# Designing an antibody against ribonuclease VapC

This site on the bacterial ribonuclease VapC poses a mixed chemical problem. Small hydrophobic side chains lie among exposed backbone groups and charges of both signs, so a binder must cover the greasy parts without leaving polar atoms stranded away from water.

Target sequence: MKYLLDTCTVSDFVKGQPGVMARIKALSPRQIVVSALTRMEIDYGLALNSERARKLTPVLDAFFSVVSTVPFDEADARATAAIRAALKSKGQPIGAYDAVIAGTAVARGLIVVTSNVGEFHRVSGLQVENWR

Starting antibody Fv: VH: QVQLKESGPGLVAPSQSLSITCTVSGFSLTDYGVHWVRQPPGKGLEWLGVIFGHGVTRYNSALMSRLSINRDNSKSQVFLKLNSLQTDDTAIYYCARGNPNYPYILAYWGQGTLVTVSA VL: DIQMTQSPASLSASVGETVTITCRASENVDGYLAWYQHKQGKSPQLLVYNADNLAEGVPSRFSGSGSGTQFSLKINSLQPEDFGSYYCQHTFSNPITFGGGTKLEIK

Backbone model:
Amino acid sequence: MKYLLDTCTVSDFVKGQPGVMARIKALSPRQIVVSALTRMEIDYGLALNSERARKLTPVLDAFFSVVSTVPFDEADARATAAIRAALKSKGQPIGAYDAVIAGTAVARGLIVVTSNVGEFHRVSGLQVENWR
Amino acid sequence: QVQLKESGPGLVAPSQSLSITCTVSGFSLTDYGVHWVRQPPGKGLEWLGVIFGHGVTRYNSALMSRLSINRDNSKSQVFLKLNSLQTDDTAIYYCARGNPNYPYILAYWGQGTLVTVSA
Amino acid sequence: DIQMTQSPASLSASVGETVTITCRASENVDGYLAWYQHKQGKSPQLLVYNADNLAEGVPSRFSGSGSGTQFSLKINSLQPEDFGSYYCQHTFSNPITFGGGTKLEIK
Repeated sequence: MKYLLDTCTVSDFVKGQPGVMARIKALSPRQIVVSALTRMEIDYGLALNSERARKLTPVLDAFFSVVSTVPFDEADARATAAIRAALKSKGQPIGAYDAVIAGTAVARGLIVVTSNVGEFHRVSGLQVENWR
Repeated sequence: QVQLKESGPGLVAPSQSLSITCTVSGFSLTDYGVHWVRQPPGKGLEWLGVIFGHGVTRYNSALMSRLSINRDNSKSQVFLKLNSLQTDDTAIYYCARGNPNYPYILAYWGQGTLVTVSA
Repeated sequence: DIQMTQSPASLSASVGETVTITCRASENVDGYLAWYQHKQGKSPQLLVYNADNLAEGVPSRFSGSGSGTQFSLKINSLQPEDFGSYYCQHTFSNPITFGGGTKLEIK
């Protein structure tokens, strides 16, 4: 409900990164969400490597059983479009997937958790943390 | 020099709509969010909502059915509209500038404008 | 919504004393908390952001502390200009909410 984890933060969790693990353990699962885009990116990575999929699916299934996935709806799309237009007009675009995550977070009042803080700091109205 | 100034109607009848203008200088509305906060007489501060630099708005859920925030970037103006006024909407209304990376921290405030809702 | 409860509601103290105002959040807000001073007839003034960072131009006799659900604003060596109302504000979730305020009166 409060924190939107990007793909790199979820990957850090499954790898056992100490900072990410400590923060996730300190929080209620209800406070943590992922975007549908993050689910897509994770599922794509597993589809590319069947051995990695076999190894990581139990951990990811357990994680997603308690962490909600937020949809990408009309309000998220409107916020994403506004963010992309504003950044383009300033000559400071961010990656398309990062813009979707940022738009979802701004529309829903969520804090983005990422190790790539530089691009997200370009987005007005967005609170960003790095749990590493 | 960052400045914000509210301009409102002073007195408004119940059931009507309130319109307040925040005129800003010393920064671009496309770079910073502008918030609205009110203080009813003898009471504390109540956050109403924000319009961010990219134009996305967020509202206090208690008021969102009656509340809208818009802007005109070329005039450096932000507009608050509150519909279906009641007498308990009487308050000093402030606009304030947020920070891009700490978006709800309000370092710069306007002087406030008193709006009285009375028959 | 996250409710912010301030205590005390009012406080009298003498010049030179140290006072502490507390703020309790109904839910964990981590360090997403700010303090404002609001003198009658003036606009609110930011004192502290992110729980313990002093805003620019604010005297060093002000300090903030706390995390999670318990926060404090401390004023060392109270000065005559410090009278007025003080508000905490969480910045963690929508809606952001203010505490009910603490009125500080100088004896």

Every structure and every effect on binding described here comes from computation, not experiment. The prefixes H: and L: mark the antibody's heavy and light chains, each numbered sequentially, and unprefixed residues belong to the target. Each round applies edits to the template, the best design so far.

## The heavy-chain loops around Ser124 and Gly125

Round 1 makes H:Gly33→Leu, and the predicted effect is strongly negative. This CDR-H1 glycine only grazes Ser124, and with leucine the antibody cannot be placed reliably on the target. There may be too little room for a branched side chain.

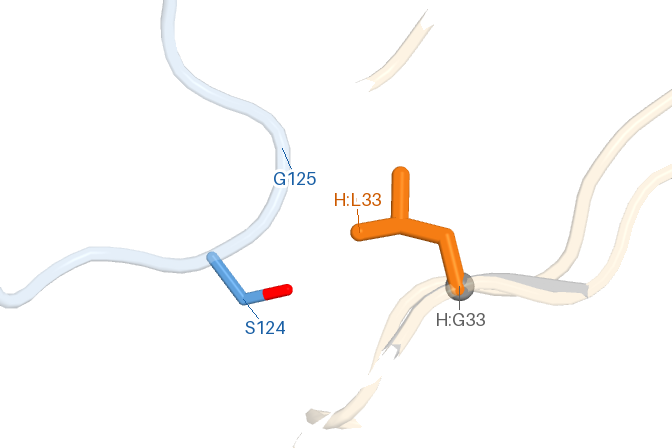
H:Gly33→Leu overlaid on the template's pose near Ser124 and Gly125, with the old side chain gray, the new one orange and target residues blue. Throughout, dashed lines are the polar contacts of just the one model drawn; only those that persist from model to model count as bonds in the text.

In round 2, H:Pro103→Thr + L:Thr91→Ile, computed binding goes down. The CDR-H3 proline rests against Gly125 and Gln127, whereas threonine reaches only Gly125. Hydrogen bonds from H:Pro100 and H:Asn101 to the target backbone also disappear. L:Ile91 keeps the backbone hydrogen bond to Gln127, so suspicion falls on losing the rigid proline, although the edits are not separated.

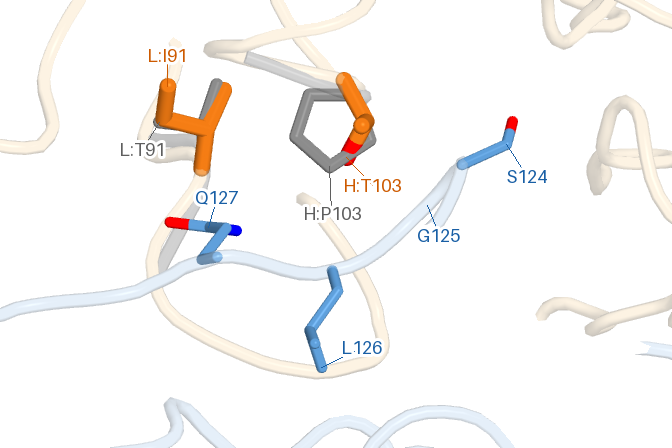
H:Pro103→Thr + L:Thr91→Ile beside the target stretch from Ser124 to Gln127.

Round 3, H:His54→Glu + H:Arg58→Asn + L:Phe92→Tyr, is favored by the calculation, and all three edits enter the template. In CDR-H2, glutamate keeps histidine's contacts with Ile83 and Ser124, extends to Ala86 and Val123, and adds a hydrogen bond to the Ser124 hydroxyl, a natural partner for a carboxylate. H:Asn58 still bonds to the Val106 backbone but gives up Ala107 and Gly109. In CDR-L3, tyrosine preserves the ring's packing against Lys2, Tyr3 and Ile111 and adds a hydrogen bond to Gln31.

The new polar contacts may explain the gain, but no single edit can claim it. The hydrogen bonds lost in round 2 vanish here too, so they appear dispensable.

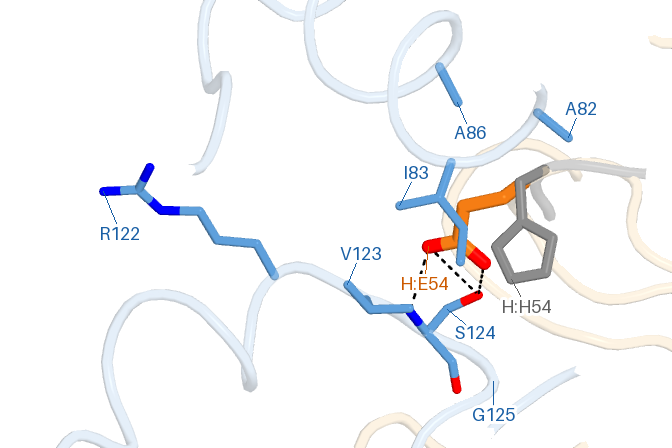
H:His54→Glu among Ile83, Ala86, Val123 and Ser124.

## The light chain between Lys2 and Glu129

With H:Pro100→Phe + L:Asn28→Ser + L:Tyr92→Thr in round 4, computed binding is essentially unchanged, and the template stays. Phenylalanine lies against Arg122 and Ser124, where proline only brushed the serine. L:Ser28 replaces faint contacts with a backbone hydrogen bond to Lys2, while L:Thr92 loses Tyr3, Ile111 and Gln31. Gains and losses may cancel.

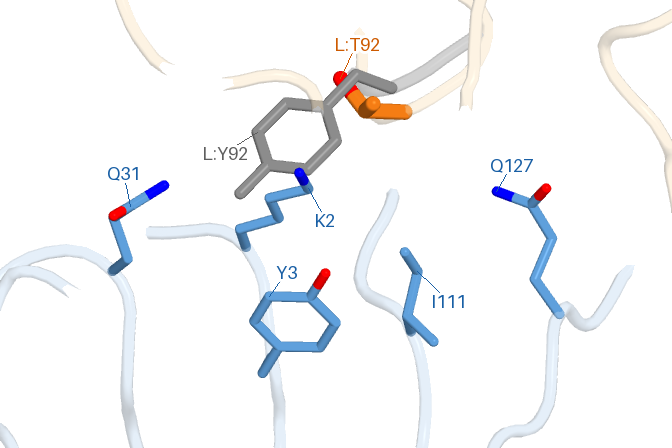
L:Tyr92→Thr with Lys2, Tyr3, Gln31 and Ile111.

Round 5 tests L:Tyr32→Asp, and computed binding drops sharply. This CDR-L1 tyrosine covers Ile111, Gln127 and Glu129 and hydrogen-bonds to the last. Aspartate instead forms a salt bridge with Lys2, as does L:Asp30, while H:Pro103 and L:Thr91 let go of Gln127. An extra negative charge near Glu129 and L:Asp30 plausibly costs more than the salt bridges return.

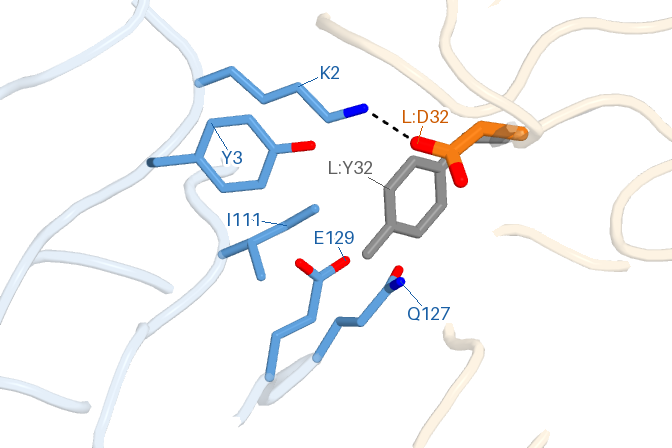
L:Tyr32→Asp with Lys2, Ile111, Gln127 and Glu129.

Round 6 combines H:Gly53→Tyr + L:Asp30→Thr + L:Tyr32→Trp and is heavily disfavored by the calculation. No dependable complex emerges. In the template, the H:Gly53 backbone bonds to Ser124, and L:Asp30 has a hydrogen bond to Tyr3 and a salt bridge to Arg23. Crowding by either larger side chain, or removal of the charge, could be responsible.

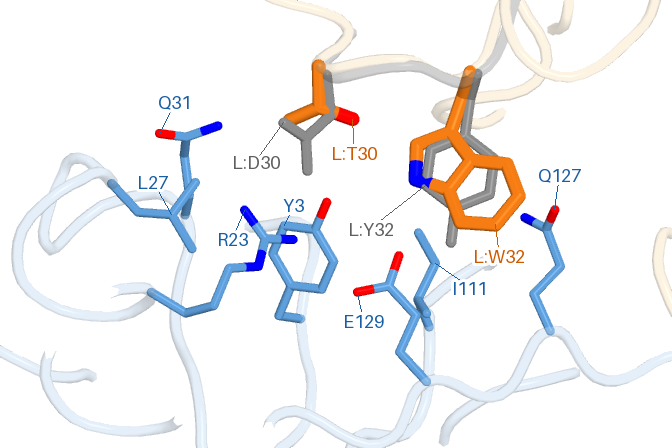
L:Asp30→Thr + L:Tyr32→Trp overlaid on the template's pose near Tyr3, Arg23, Ile111 and Glu129.

For round 7, H:Asn101→Leu + L:Asn28→Tyr + L:Tyr32→Ile, the predicted effect is about neutral, and nothing is kept. Leucine loosens the contact with His121, while L:Tyr28 settles against Leu27 and Gln31. L:Ile32 exchanges the ring's partners for Lys2, and the L:Thr91 backbone bond moves from Gln127 to Lys2. The ring at L:32 seems replaceable, at least in this company.

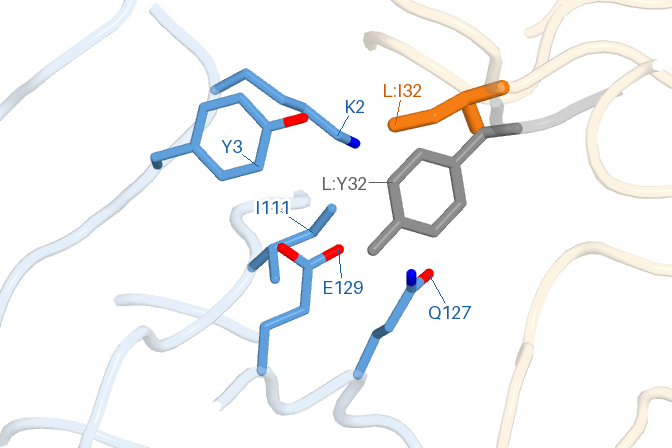
L:Tyr32→Ile near Lys2, Ile111, Gln127 and Glu129.

Round 8, H:Tyr104→His + L:Tyr32→Lys, leaves computed binding about level and the template as it is. Either residue at H:104 merely skims Gln127. Lysine trades the tyrosine's packing for a salt bridge with Glu129. The contrast with aspartate suggests that the sign of the charge matters here.

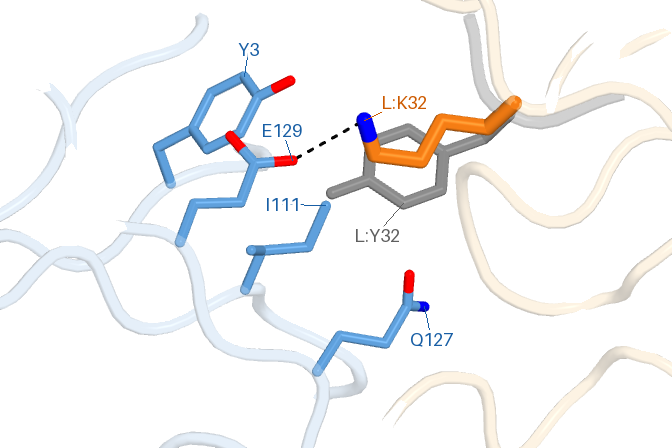
L:Tyr32→Lys with Tyr3, Ile111, Gln127 and Glu129.

Round 9 makes L:Tyr32→Asn, and computed binding goes up, so the edit joins the template. Asparagine has only glancing contact with Tyr3 and Ile111, which hardly explains the gain. Around it, L:Thr91 switches its backbone bond to Lys2, and L:Asp30 no longer sits close to the like-charged Glu129. Both shifts also occur in round 7 without net benefit, so a small, neutral, polar residue may simply suit this arrangement better.

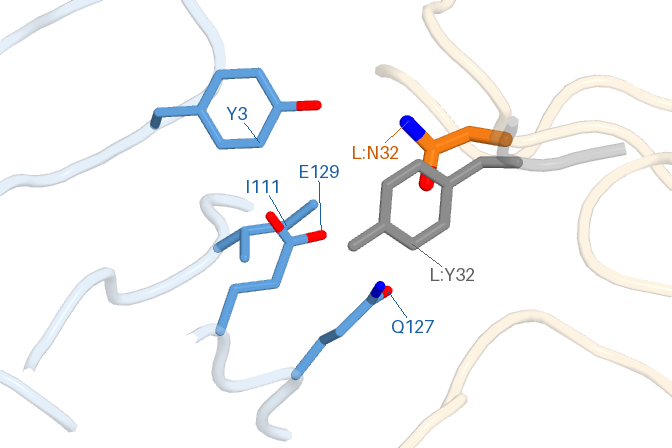
L:Tyr32→Asn beside Tyr3, Ile111, Gln127 and Glu129.

## CDR-H2 and CDR-H3, from Ile83 to Gln127

In round 10, H:Glu54→Asp + H:Pro100→Gly + L:Tyr92→Phe, the predicted effect is strongly negative, and the binding geometry is uncertain. Aspartate may be too short to reproduce glutamate's bonds to Ser124. H:Pro100 has no stable target contact, but glycine could slacken its loop. Phenylalanine lacks the hydroxyl for Gln31, although the starting design accommodates it.

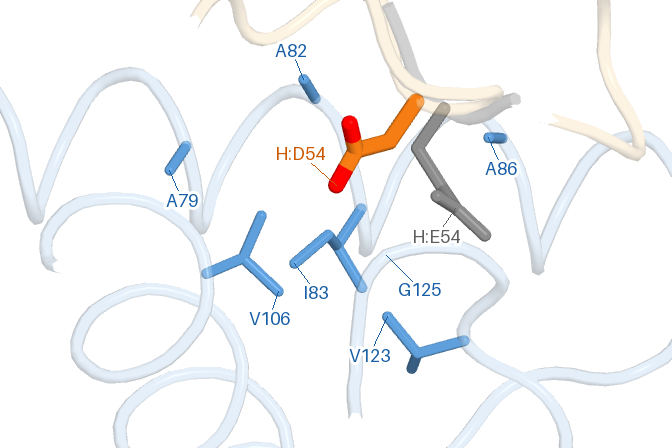
H:Glu54→Asp overlaid on the template's pose near Ile83, Ala86 and Val123.

Round 11 brings H:Glu54→Gly + H:Val56→Met + H:Asn101→Tyr, and computed binding falls steeply, with no trustworthy structure to inspect. Glycine deletes the side chain lying between Ile83 and Ser124. Methionine may overfill valine's place against Ala79 and Val106, and tyrosine replaces an asparagine bonded to His121. Their shares of the loss are unknown.

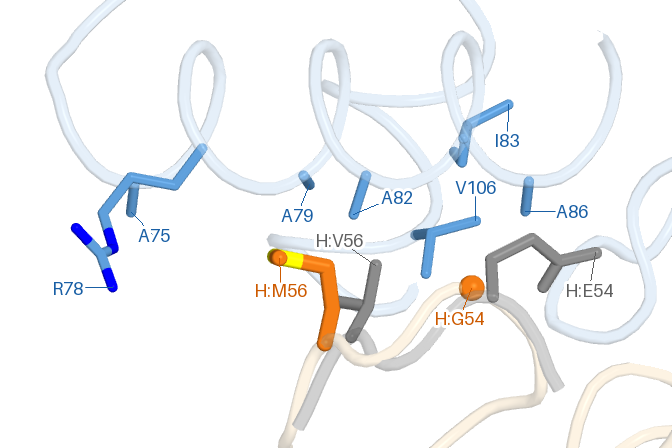
H:Glu54→Gly + H:Val56→Met superposed on the template near Ala79, Ile83, Ala86 and Val106.

H:Pro103→Asp, alone in round 12, is strongly disfavored by the calculation. Proline now lies along Gly125, Leu126 and Gln127, and the variant finds no convincing placement. Together with the threonine result, this suggests that the spot suits a compact, nonpolar ring that also restrains the loop.

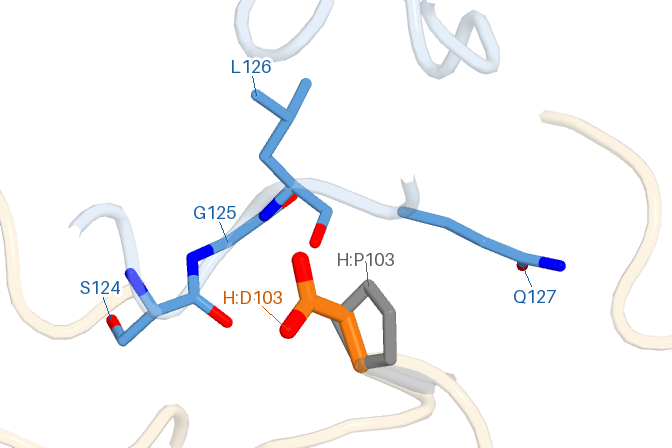
H:Pro103→Asp overlaid on the template's pose beside Gly125, Leu126 and Gln127.

Round 13, H:Asn58→Thr + H:Tyr102→Asp, has a large negative predicted effect and leaves the complex poorly defined. Threonine may not reach the Val106 backbone as arginine and asparagine do. Aspartate puts a charge where an aromatic ring leans on Gln127. Either edit could account for the loss.

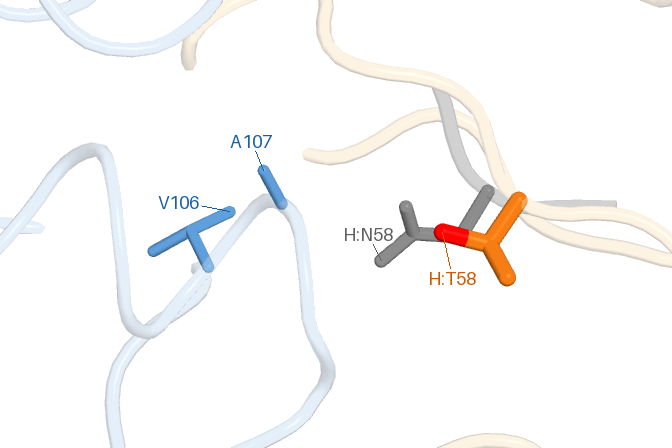
H:Asn58→Thr superposed on the template near Val106 and Ala107.

## The periphery and the contact loops

For round 14, H:Asn99→Leu + L:Asn50→Ser, the predicted effect is positive, and both edits pass into the template. Neither position, in CDR-H3 and CDR-L2 respectively, touches the target consistently before or after. The contacts do not explain this result, though an indirect effect on loop shape is possible.

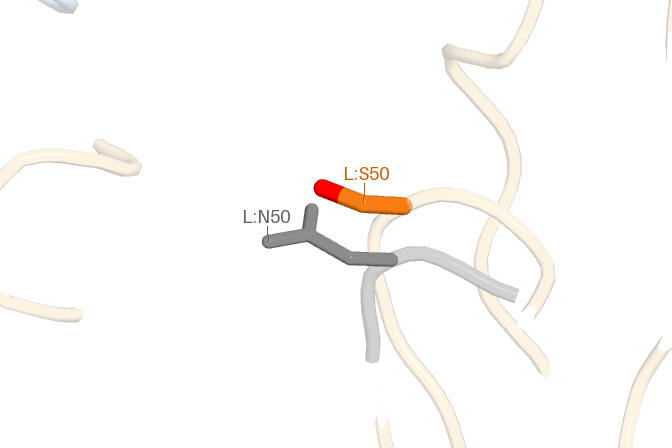
L:Asn50→Ser, with no target residue close enough to draw.

With H:Asn101→Tyr + H:Tyr104→Arg + L:Asp30→Leu in round 15, computed binding goes far down. Tyrosine rests on His121 but forfeits asparagine's bond to the Val128 backbone, and H:104 remains marginal. Leucine retains packing against Tyr3 and Leu27 but cannot supply the Tyr3 hydrogen bond or the Arg23 salt bridge. The CDR-L3 backbone also releases Lys2. New hydrogen bonds to Ala26 and Gln127 apparently fail to compensate.

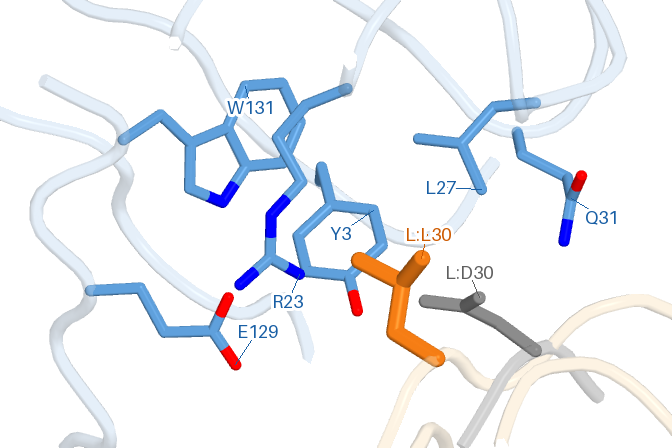
L:Asp30→Leu among Tyr3, Arg23 and Leu27.

Round 16, H:Gly53→Asp, is heavily disfavored by the calculation and yields no reliable complex. Glycine brings its backbone close enough to bond with Ser124. A side chain probably obstructs that approach or strains the loop, which would also fit the tyrosine of round 6.

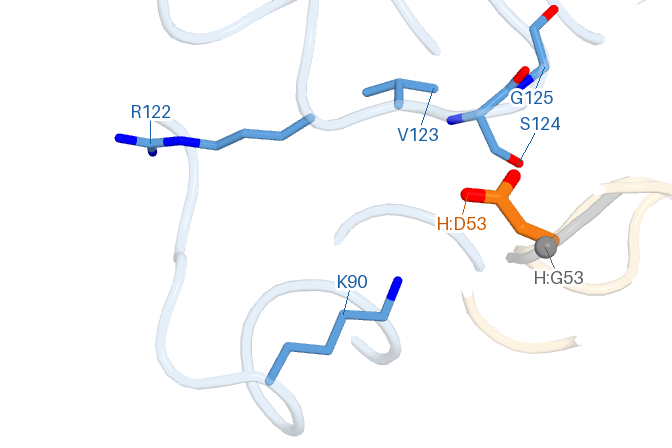
H:Gly53→Asp overlaid on the template's pose near Lys90, Arg122 and Ser124.

Round 17 makes H:Phe52→Gln + L:Tyr92→Lys, and the predicted effect is strongly negative. Glutamine keeps Gly125 but loses the ring's hydrophobic contact with Val106. Lysine gains a hydrogen bond to Tyr3, yet gives up Gln31 and the backbone bond to Lys2, and L:Thr91 loses its bond to Lys2 as well. Poorer packing and a positive charge beside Lys2 may both contribute.

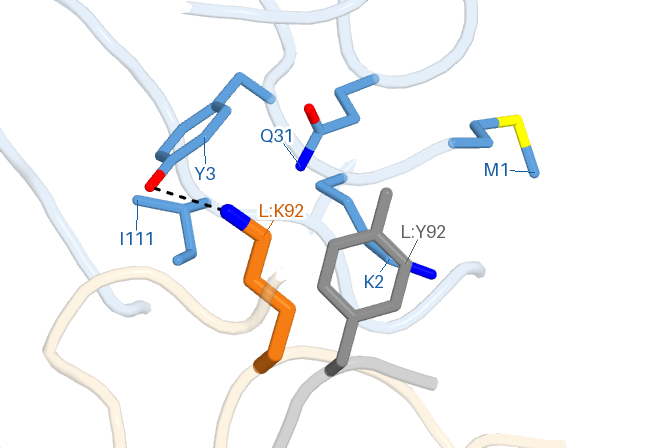
L:Tyr92→Lys with Lys2, Tyr3 and Gln31.

## The interface as a whole

The best design is the template from round 14, with predicted binding far better than at the start. It carries H:His54→Glu + H:Arg58→Asn + H:Asn99→Leu + L:Tyr32→Asn + L:Asn50→Ser + L:Phe92→Tyr.

Final sequence: VH: QVQLKESGPGLVAPSQSLSITCTVSGFSLTDYGVHWVRQPPGKGLEWLGVIFGEGVTNYNSALMSRLSINRDNSKSQVFLKLNSLQTDDTAIYYCARGLPNYPYILAYWGQGTLVTVSA VL: DIQMTQSPASLSASVGETVTITCRASENVDGNLAWYQHKQGKSPQLLVYSADNLAEGVPSRFSGSGSGTQFSLKINSLQPEDFGSYYCQHTYSNPITFGGGTKLEIK

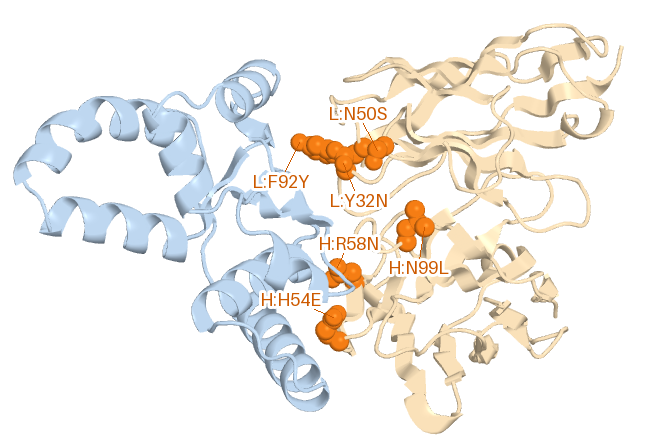
The final complex, with the target pale blue, the antibody pale orange and side chains that differ from the start as orange spheres.

On the heavy chain, the predictions favor a close fit along Ser124 to Gln127: glycine at H:33 and H:53, and proline at H:103. Combined edits, which are weaker evidence, point to glutamate at H:54 for Ser124, aromatic rings at H:52 and H:102, compact valine at H:56, and a hydrogen-bond donor at H:58 that reaches the Val106 backbone. H:Thr30 and H:Asp31 hold Lys90 in the model but remain untested.

On the light chain, they favor small, neutral asparagine at L:32 and, less certainly, aspartate at L:30 for Arg23 and Tyr3 and tyrosine at L:92 for Lys2 and Gln31. Away from direct contact, H:Leu99 and L:Ser50 are favored as a pair. The predictions argue against adding bulk at the heavy-chain glycines, placing negative charge at L:32 or H:103, and assuming that a new salt bridge is always a gain.